# Fitting a minibinder to the strands and loops of a DNA primase

A surface that mixes aromatic rings, very small residues and charges of both signs poses an awkward chemical problem. A binder must cover the nonpolar parts without stranding polar groups away from water. This site, on a DNA primase from Alphaproteobacteria, presented such a mixture across its strands and loops.

Target sequence: MSGLYSGGQPDRLRRVDFAAINRAALRNALGVVRGLLPDGRLEGHEYAFRNPLRPDKRFGSAKVNILNGRWADFATGDGGGDLVSLAAFVSGLPQREAAIRLAQSLGVSPWA

Starting binder, 63 residues: NIEKILEKKLKKYQKKAEELYYELYSGINIDPNDVDTKILERELQEYREAIKILRKILKELKQ

Predicted starting complex, target first:
Amino acid sequence: MSGLYSGGQPDRLRRVDFAAINRAALRNALGVVRGLLPDGRLEGHEYAFRNPLRPDKRFGSAKVNILNGRWADFATGDGGGDLVSLAAFVSGLPQREAAIRLAQSLGVSPWA
Amino acid sequence: NIEKILEKKLKKYQKKAEELYYELYSGINIDPNDVDTKILERELQEYREAIKILRKILKELKQ
Repeated sequence: MSGLYSGGQPDRLRRVDFAAINRAALRNALGVVRGLLPDGRLEGHEYAFRNPLRPDKRFGSAKVNILNGRWADFATGDGGGDLVSLAAFVSGLPQREAAIRLAQSLGVSPWA
Repeated sequence: NIEKILEKKLKKYQKKAEELYYELYSGINIDPNDVDTKILERELQEYREAIKILRKILKELKQ
């Protein structure tokens, strides 16, 4: 443990600023989606990807819009409204934890 | 048979979800507070949930 014992607030008690993280992610949306889903392909504003929870080889039913972060897999019914939710889906982590990891990768603070 | 009926429904719902996704998100601007946007997003969510249910039923029927 570093010198934060006496003065630091534990990370589990801090509020996550999901809106700020999603805004930061959208500023580099293509970089974020390529990092999460490296086998995807950009098709206009839609990044087509292979749903990691599907064991089939079919490509093209799963999309994330890089302008707004909305995503869906039309075959499975999976989907979400932002890049944090996509990160959580891909990693299998709770949304809070996925947001913190995404903020770290973007070099931004996750905290409100 | 019941599997074929459900598979046809699943394909219909998958197509509807795809159409709604592009109707909602292929446009230039999305106002998340717009009532019509919220209605269509709720409809999309309902189709996504229905797809999940149908896929689960079909998986169980094929065991």

Structures and outcomes were all computed, so every statement about binding is a prediction rather than a measurement.

The binder's first helix faced target Glu46, Lys63, Arg70 and Phe74, while its second ran along target Thr76 to Gly79. Each design carried binder mutations made in the parent sequence, meaning the best so far, and was compared with it.

## 1. Lys52→Arg

Lys52→Arg left predicted affinity essentially unchanged, and the parent sequence stayed. Lysine had packed against target Gly77 and Asp78 and formed a salt bridge with the latter. Arginine touched only Gly77, suggesting that this bridge contributed little.

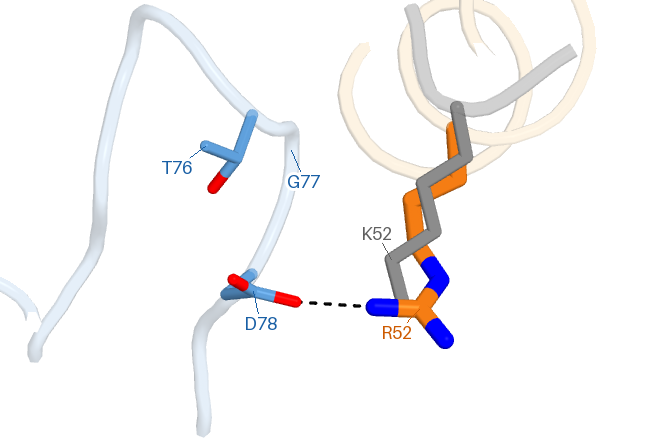
Lys52→Arg near target Thr76, Gly77 and Asp78, with the old side chain gray, the new one orange and the target's residues blue. These views use one predicted model apiece and draw its polar contacts as dashes; the discussion ignores those that don't recur across predictions.

## 2. Glu18→Lys

With Glu18→Lys, predicted affinity fell. Both side chains lay against target Phe74, but binder Tyr22 lost its hydrogen bond to target Lys63, and binder Lys52 its salt bridge. Reversing the charge may have been unfavorable on the helix facing Lys63.

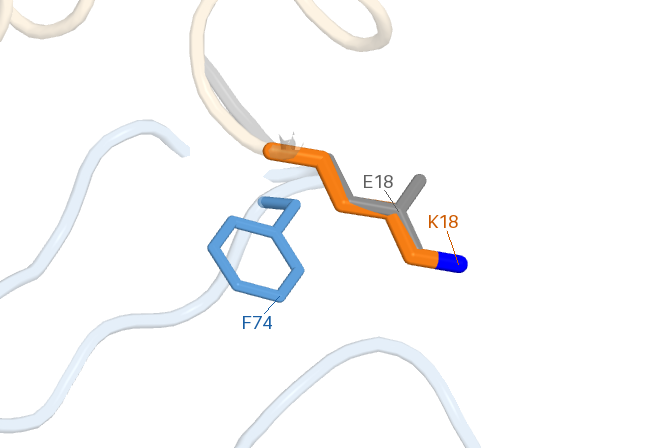
Glu18→Lys beside target Phe74.

## 3. Tyr21→Phe + Arg55→Ala

Tyr21→Phe + Arg55→Ala lowered predicted affinity. Phenylalanine kept the packing against target Trp71, Ala72 and Phe74 but lacked tyrosine's hydrogen bonds to target Glu46 and the backbone of Asn65 and Arg70. Alanine no longer reached target Thr76. Either loss could have been responsible.

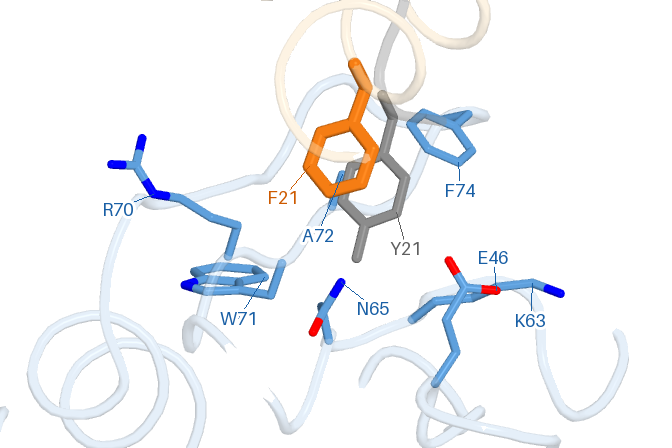
Tyr21→Phe among target Glu46, Lys63, Trp71 and Phe74.

## 4. Tyr22→Phe + Ile51→Phe

After Tyr22→Phe + Ile51→Phe, predicted affinity fell sharply, and the binder could not be placed reliably. The first mutation removed the hydroxyl that had bonded to target Lys63. The second put a bulky ring where isoleucine had fitted against target Thr76 and Gly77. Their effects could not be separated.

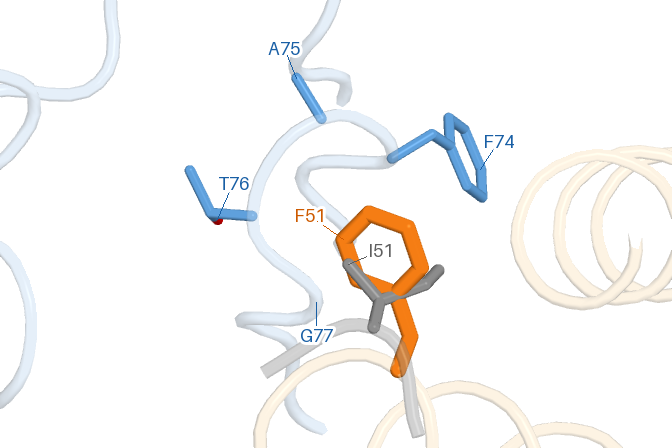
Ile51→Phe beside target Phe74 through Gly77.

## 5. Tyr21→Trp + Arg48→Met

Tyr21→Trp + Arg48→Met held predicted affinity about level, so the parent sequence remained. Tryptophan retained a hydrogen bond to target Glu46 and much of the ring packing. Methionine exchanged arginine's hydrogen bond to the target Gly77 backbone for packing on Ala72 and Phe74. A gain from one mutation could have masked a loss from the other.

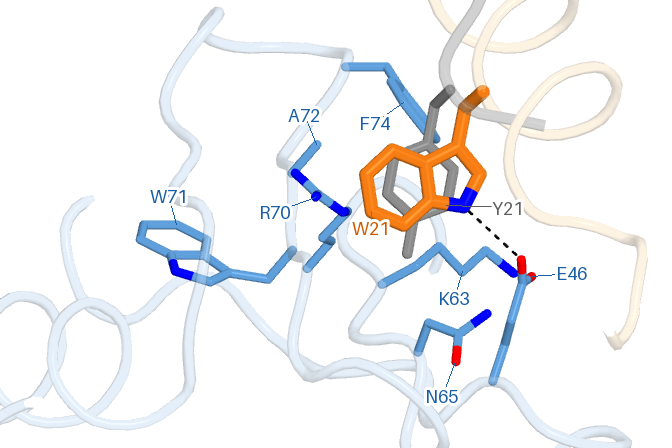
Tyr21→Trp among target Glu46, Arg70, Trp71 and Phe74.

## 6. Gln14→Glu

Gln14→Glu caused a large fall in predicted affinity and left the binding geometry uncertain. Glutamine had rested on target Phe74 and Ala75 and hydrogen-bonded to the Ala75 backbone. Glutamate has nearly the same shape but cannot donate a hydrogen bond, so it probably brought an unsatisfied charge against this loop.

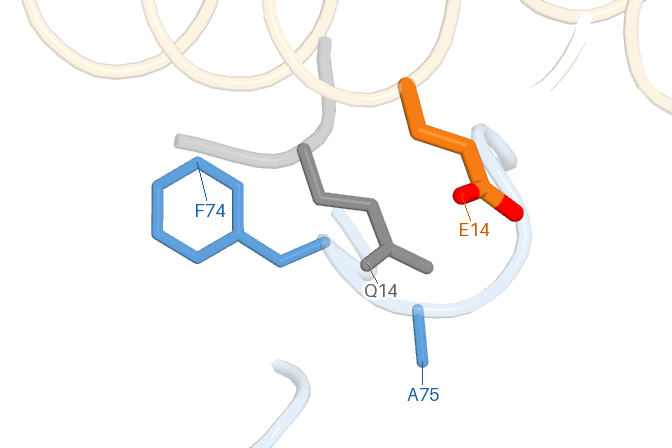
Gln14→Glu beside target Phe74 and Ala75.

## 7. Glu18→Tyr + Glu41→Gln

Predicted affinity fell steeply with Glu18→Tyr + Glu41→Gln, and no dependable arrangement emerged. Glu18 had lain against target Phe74, while Glu41 had formed a salt bridge with target Arg70. Crowding by the new ring or the loss of either negative charge might have been the cause.

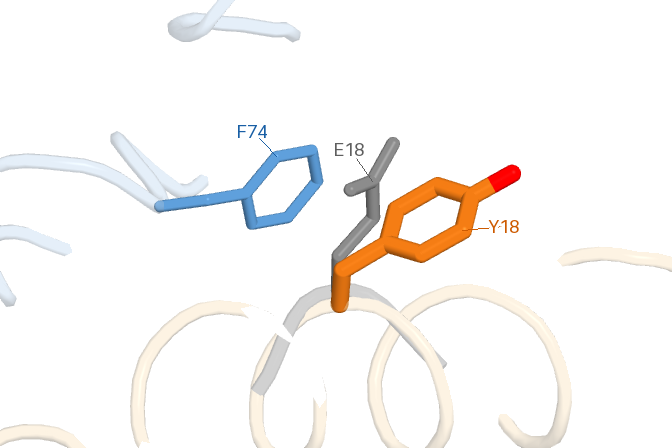
Glu18→Tyr overlaid on the parent's pose beside target Phe74.

## 8. Arg48→Glu

Arg48→Glu sent predicted affinity far down. Glutamate still touched target Gly77 but lost arginine's hydrogen bond to that backbone and its packing on Gly79. A carboxylate was probably a poor neighbor for backbone carbonyls and the acidic target Asp78.

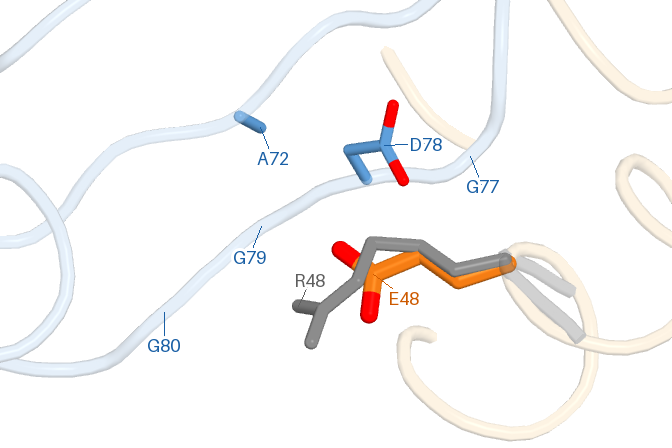
Arg48→Glu near target Ala72 and Gly77 through Gly80.

## 9. Tyr21→Phe + Leu44→Tyr

Predicted affinity rose with Tyr21→Phe + Leu44→Tyr, and both mutations entered the parent sequence. Phe21 packed on target Arg70, Trp71, Ala72 and Phe74, while Tyr44 grazed Trp71 and Ala72, where leucine had made no lasting contact. Binder Tyr22 now hydrogen-bonded to target Glu46, and binder Tyr25 to Arg70 and Asn68.

Design 3 had also contained Phe21, so the companion mutations distinguished the two outcomes, although neither design tested Phe21 alone.

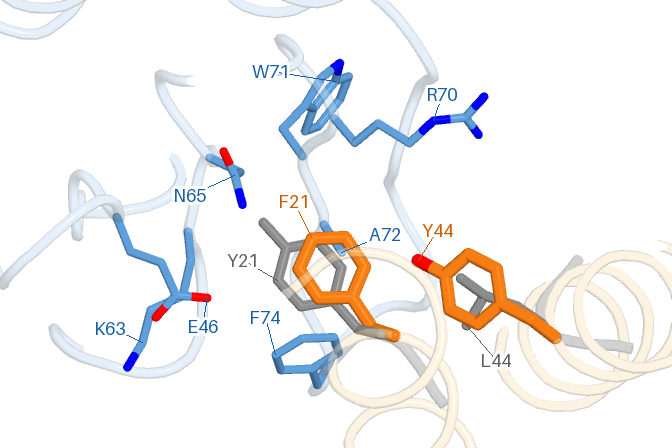
Tyr21→Phe + Leu44→Tyr near target Arg70, Trp71, Ala72 and Phe74.

## 10. Arg48→Glu + Arg55→Ile

Arg48→Glu + Arg55→Ile produced a large fall in predicted affinity. Isoleucine preserved contact with target Thr76, but glutamate only brushed Gly77 through Gly79, where arginine had made backbone hydrogen bonds. Design 8 made glutamate the likelier cause, without clearing isoleucine.

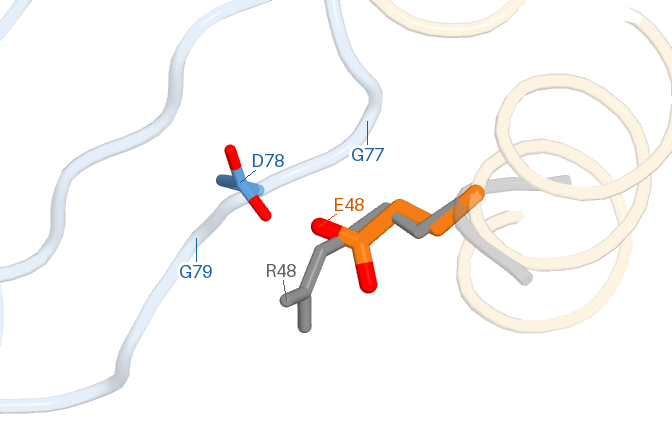
Arg48→Glu beside target Gly77, Asp78 and Gly79.

## 11. Glu18→Leu

Under Glu18→Leu, predicted affinity fell a long way. Leucine still packed on target Phe74, although binder Tyr22 no longer did. These contacts hardly explained so large a change. Every replacement tried here had removed the negative charge, hinting that it mattered more than added hydrophobicity.

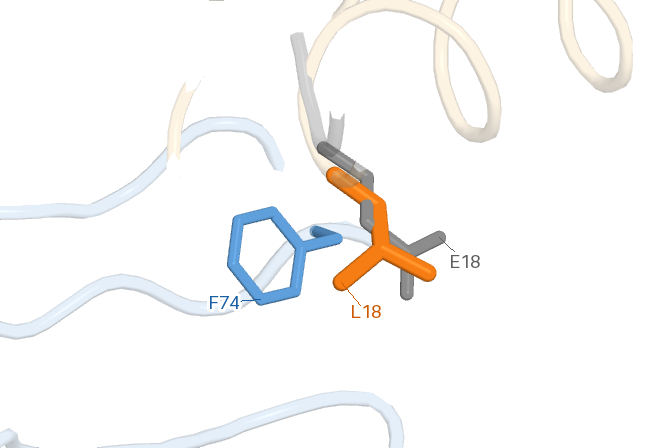
Glu18→Leu beside target Phe74.

## 12. Arg55→Lys

Arg55→Lys reduced predicted affinity. Lysine kept the positive charge and the contact with target Thr76, and also reached Ala75, while binder Tyr22 lost contact with target Phe74. Arginine's broad, flat end group may have suited the loop better, but the contacts did not settle this.

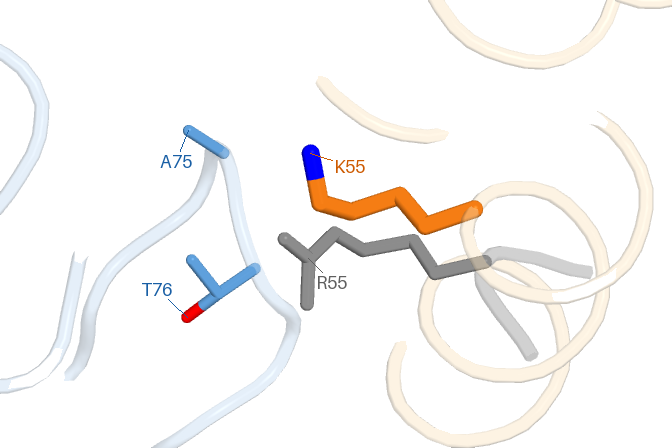
Arg55→Lys beside target Ala75 and Thr76.

## 13. Arg48→Gln

Arg48→Gln brought a fall in predicted affinity. Glutamine touched target Gly77 and hydrogen-bonded to the Asp78 backbone, replacing arginine's bonds to Gly77 and Gly79. It apparently offered neither arginine's polar reach nor the nonpolar packing that methionine had shown in design 5.

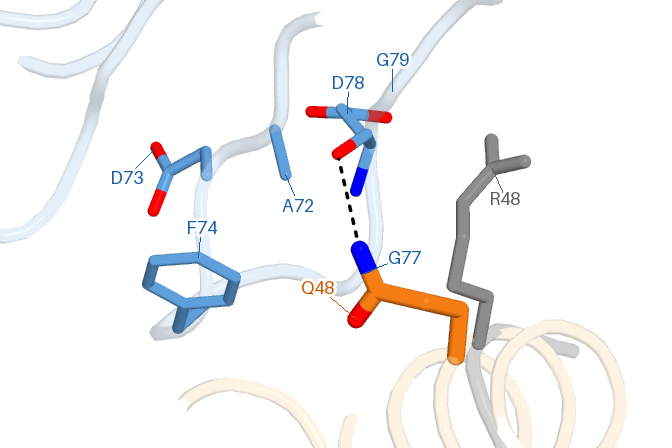
Arg48→Gln near target Ala72, Phe74 and Gly77 through Gly79.

## 14. Tyr25→Thr + Tyr44→Ile

For Tyr25→Thr + Tyr44→Ile, predicted affinity was lower. Threonine packed on target Asn65 and Arg70, but the hydrogen bonds from position 25 to Asn65, Asn68 and Arg70 disappeared. Isoleucine lost Tyr44's light touch on target Trp71 and Ala72. Both replacements branch close to the backbone, which may also have destabilized the helices.

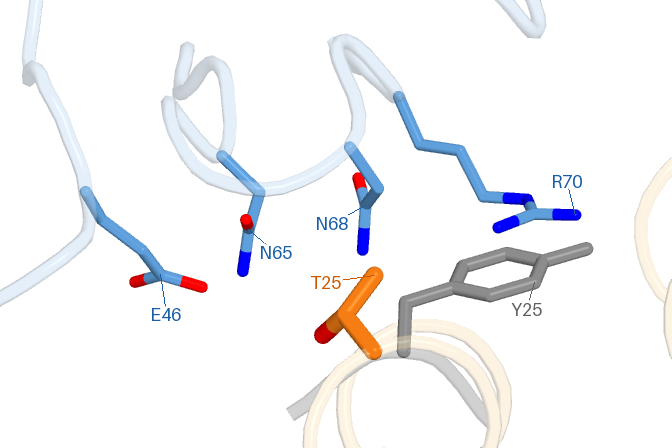
Tyr25→Thr near target Glu46, Asn65, Asn68 and Arg70.

## 15. Tyr22→Asn

Tyr22→Asn raised predicted affinity and was carried into the parent sequence. Tyrosine had packed on target Glu46 and Phe74 and hydrogen-bonded to Glu46. Asparagine bonded to target Lys63 instead, while binder Ser26 took up Glu46 and binder Phe21 gained packing on Lys63. A smaller polar side chain seemed to let its neighbors settle against this charged pair.

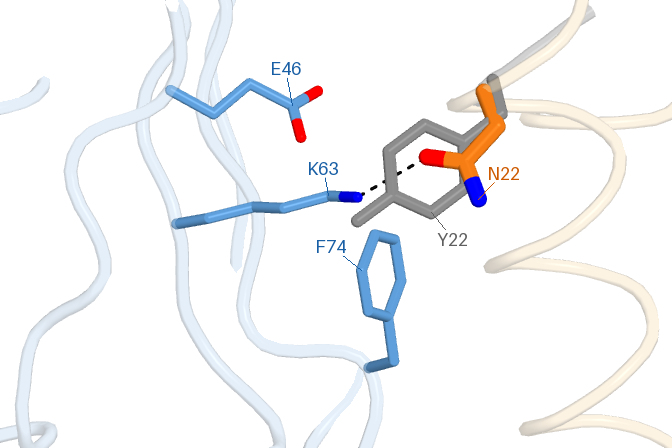
Tyr22→Asn near target Glu46, Lys63 and Phe74.

## 16. Tyr25→Ile + Arg55→Glu

Tyr25→Ile + Arg55→Glu drove predicted affinity sharply down, leaving the binder's position unresolved. The pair removed the ring lying on target Arg70 and reversed the charge beside target Thr76. Earlier designs altering either position had also lost ground, so both mutations were plausible contributors.

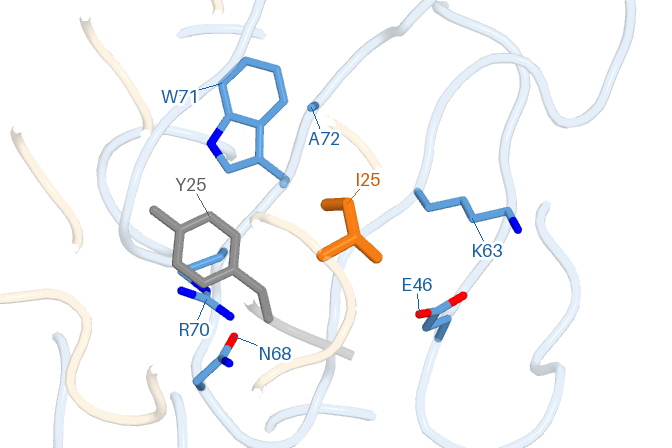
Tyr25→Ile near target Asn68, Arg70 and Trp71.

## 17. Ser26→Ala + Arg48→Ala

A steep fall in predicted affinity followed Ser26→Ala + Arg48→Ala. The hydrogen bond from position 26 to target Glu46 vanished, and Ala48 scarcely reached target Gly77, giving up arginine's backbone bonds. A new salt bridge between binder Glu18 and target Lys63 evidently did not compensate.

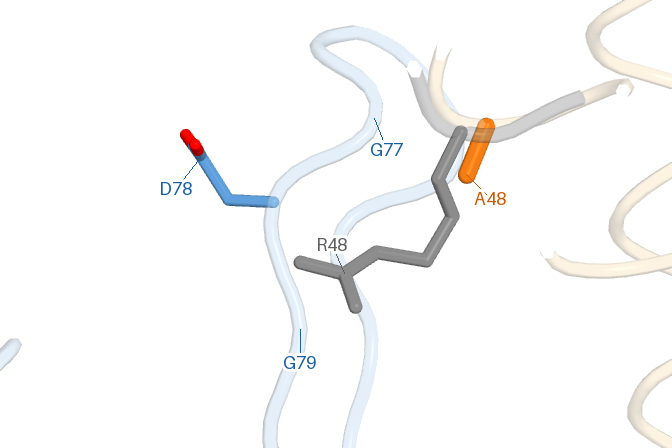
Arg48→Ala beside target Gly77, Asp78 and Gly79.

## 18. Phe21→Met + Tyr44→Phe

With Phe21→Met + Tyr44→Phe, predicted affinity declined. Methionine retained packing on target Lys63, Ala72 and Phe74 but lost Arg70 and Trp71, and binder Asn22 lost its bond to Lys63. Phe44 packed on target Ala72. A flexible chain may have covered the strand less well than a ring, though the missing hydroxyl at 44 could also have mattered.

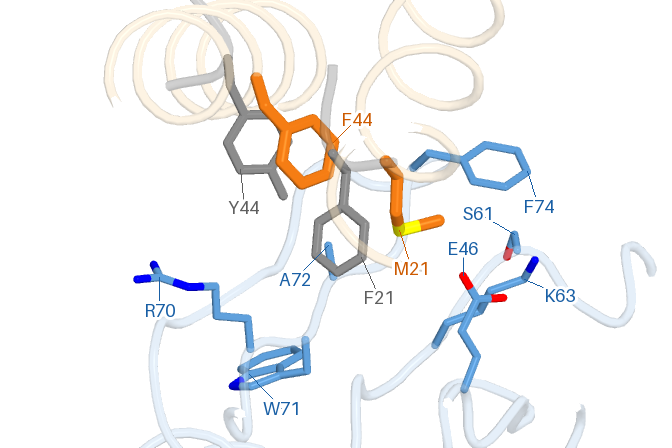
Phe21→Met + Tyr44→Phe near target Lys63, Trp71, Ala72 and Phe74.

## 19. Ile28→Gly + Arg48→Met

Ile28→Gly + Arg48→Met increased predicted affinity, and both mutations were kept. Methionine traded arginine's backbone hydrogen bonds for packing on target Ala72, Phe74 and Gly77, and binder Tyr25 regained a hydrogen bond to target Arg70. Position 28, in a binder loop, made no persistent target contact before or after. Methionine offered the more visible explanation, but glycine might have relaxed the loop, and neither was tested alone.

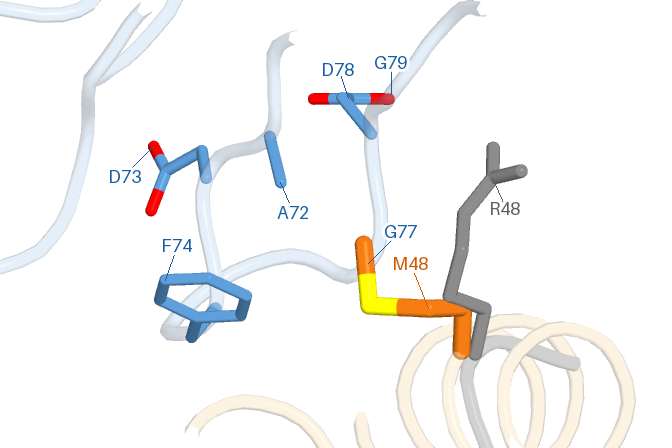
Arg48→Met near target Ala72, Phe74 and Gly77 through Gly79.

## What this target wants from a binder

Design 19 was the best overall, with a confidently modelled interface and predicted affinity far above the start. It carried Tyr21→Phe + Tyr22→Asn + Ile28→Gly + Leu44→Tyr + Arg48→Met.

Final binder: NIEKILEKKLKKYQKKAEELFNELYSGGNIDPNDVDTKILEREYQEYMEAIKILRKILKELKQ

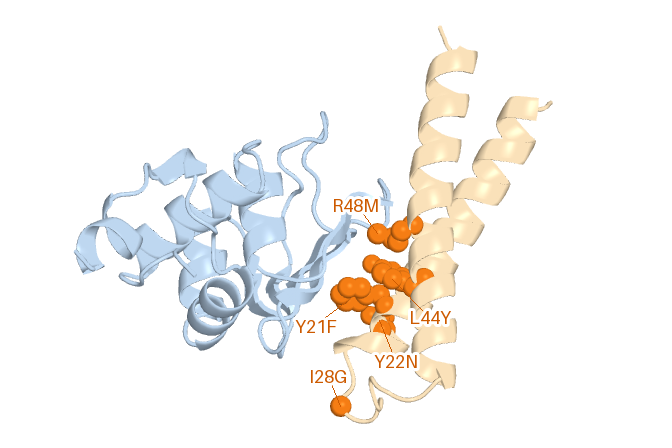
The final complex, with the target pale blue, the binder pale orange and side chains that differ from the start as orange spheres.

On the first helix, the predictions favored an aromatic ring at 21 over target Trp71, Ala72 and Phe74, with Tyr25 against target Arg70. They favored small polar partners for the nearby charges: Asn22 for target Lys63 and Ser26 for target Glu46. Beside target Phe74 and Ala75, they preferred a neutral amide at 14 and glutamate at 18.

On the second helix, they favored a long side chain at 48, either arginine bonding to the target backbone or methionine packing on Ala72 and Phe74. Ile51 and Arg55 covered target Thr76, while the salt bridge from Lys52 appeared dispensable. Support for Ser26, Gly28, Tyr44, Met48 and Ile51 came only from paired mutations.

The clearest things to avoid, according to the predictions, were a negative charge at 14 or 48, and replacing Glu18 with a hydrophobic or positive side chain.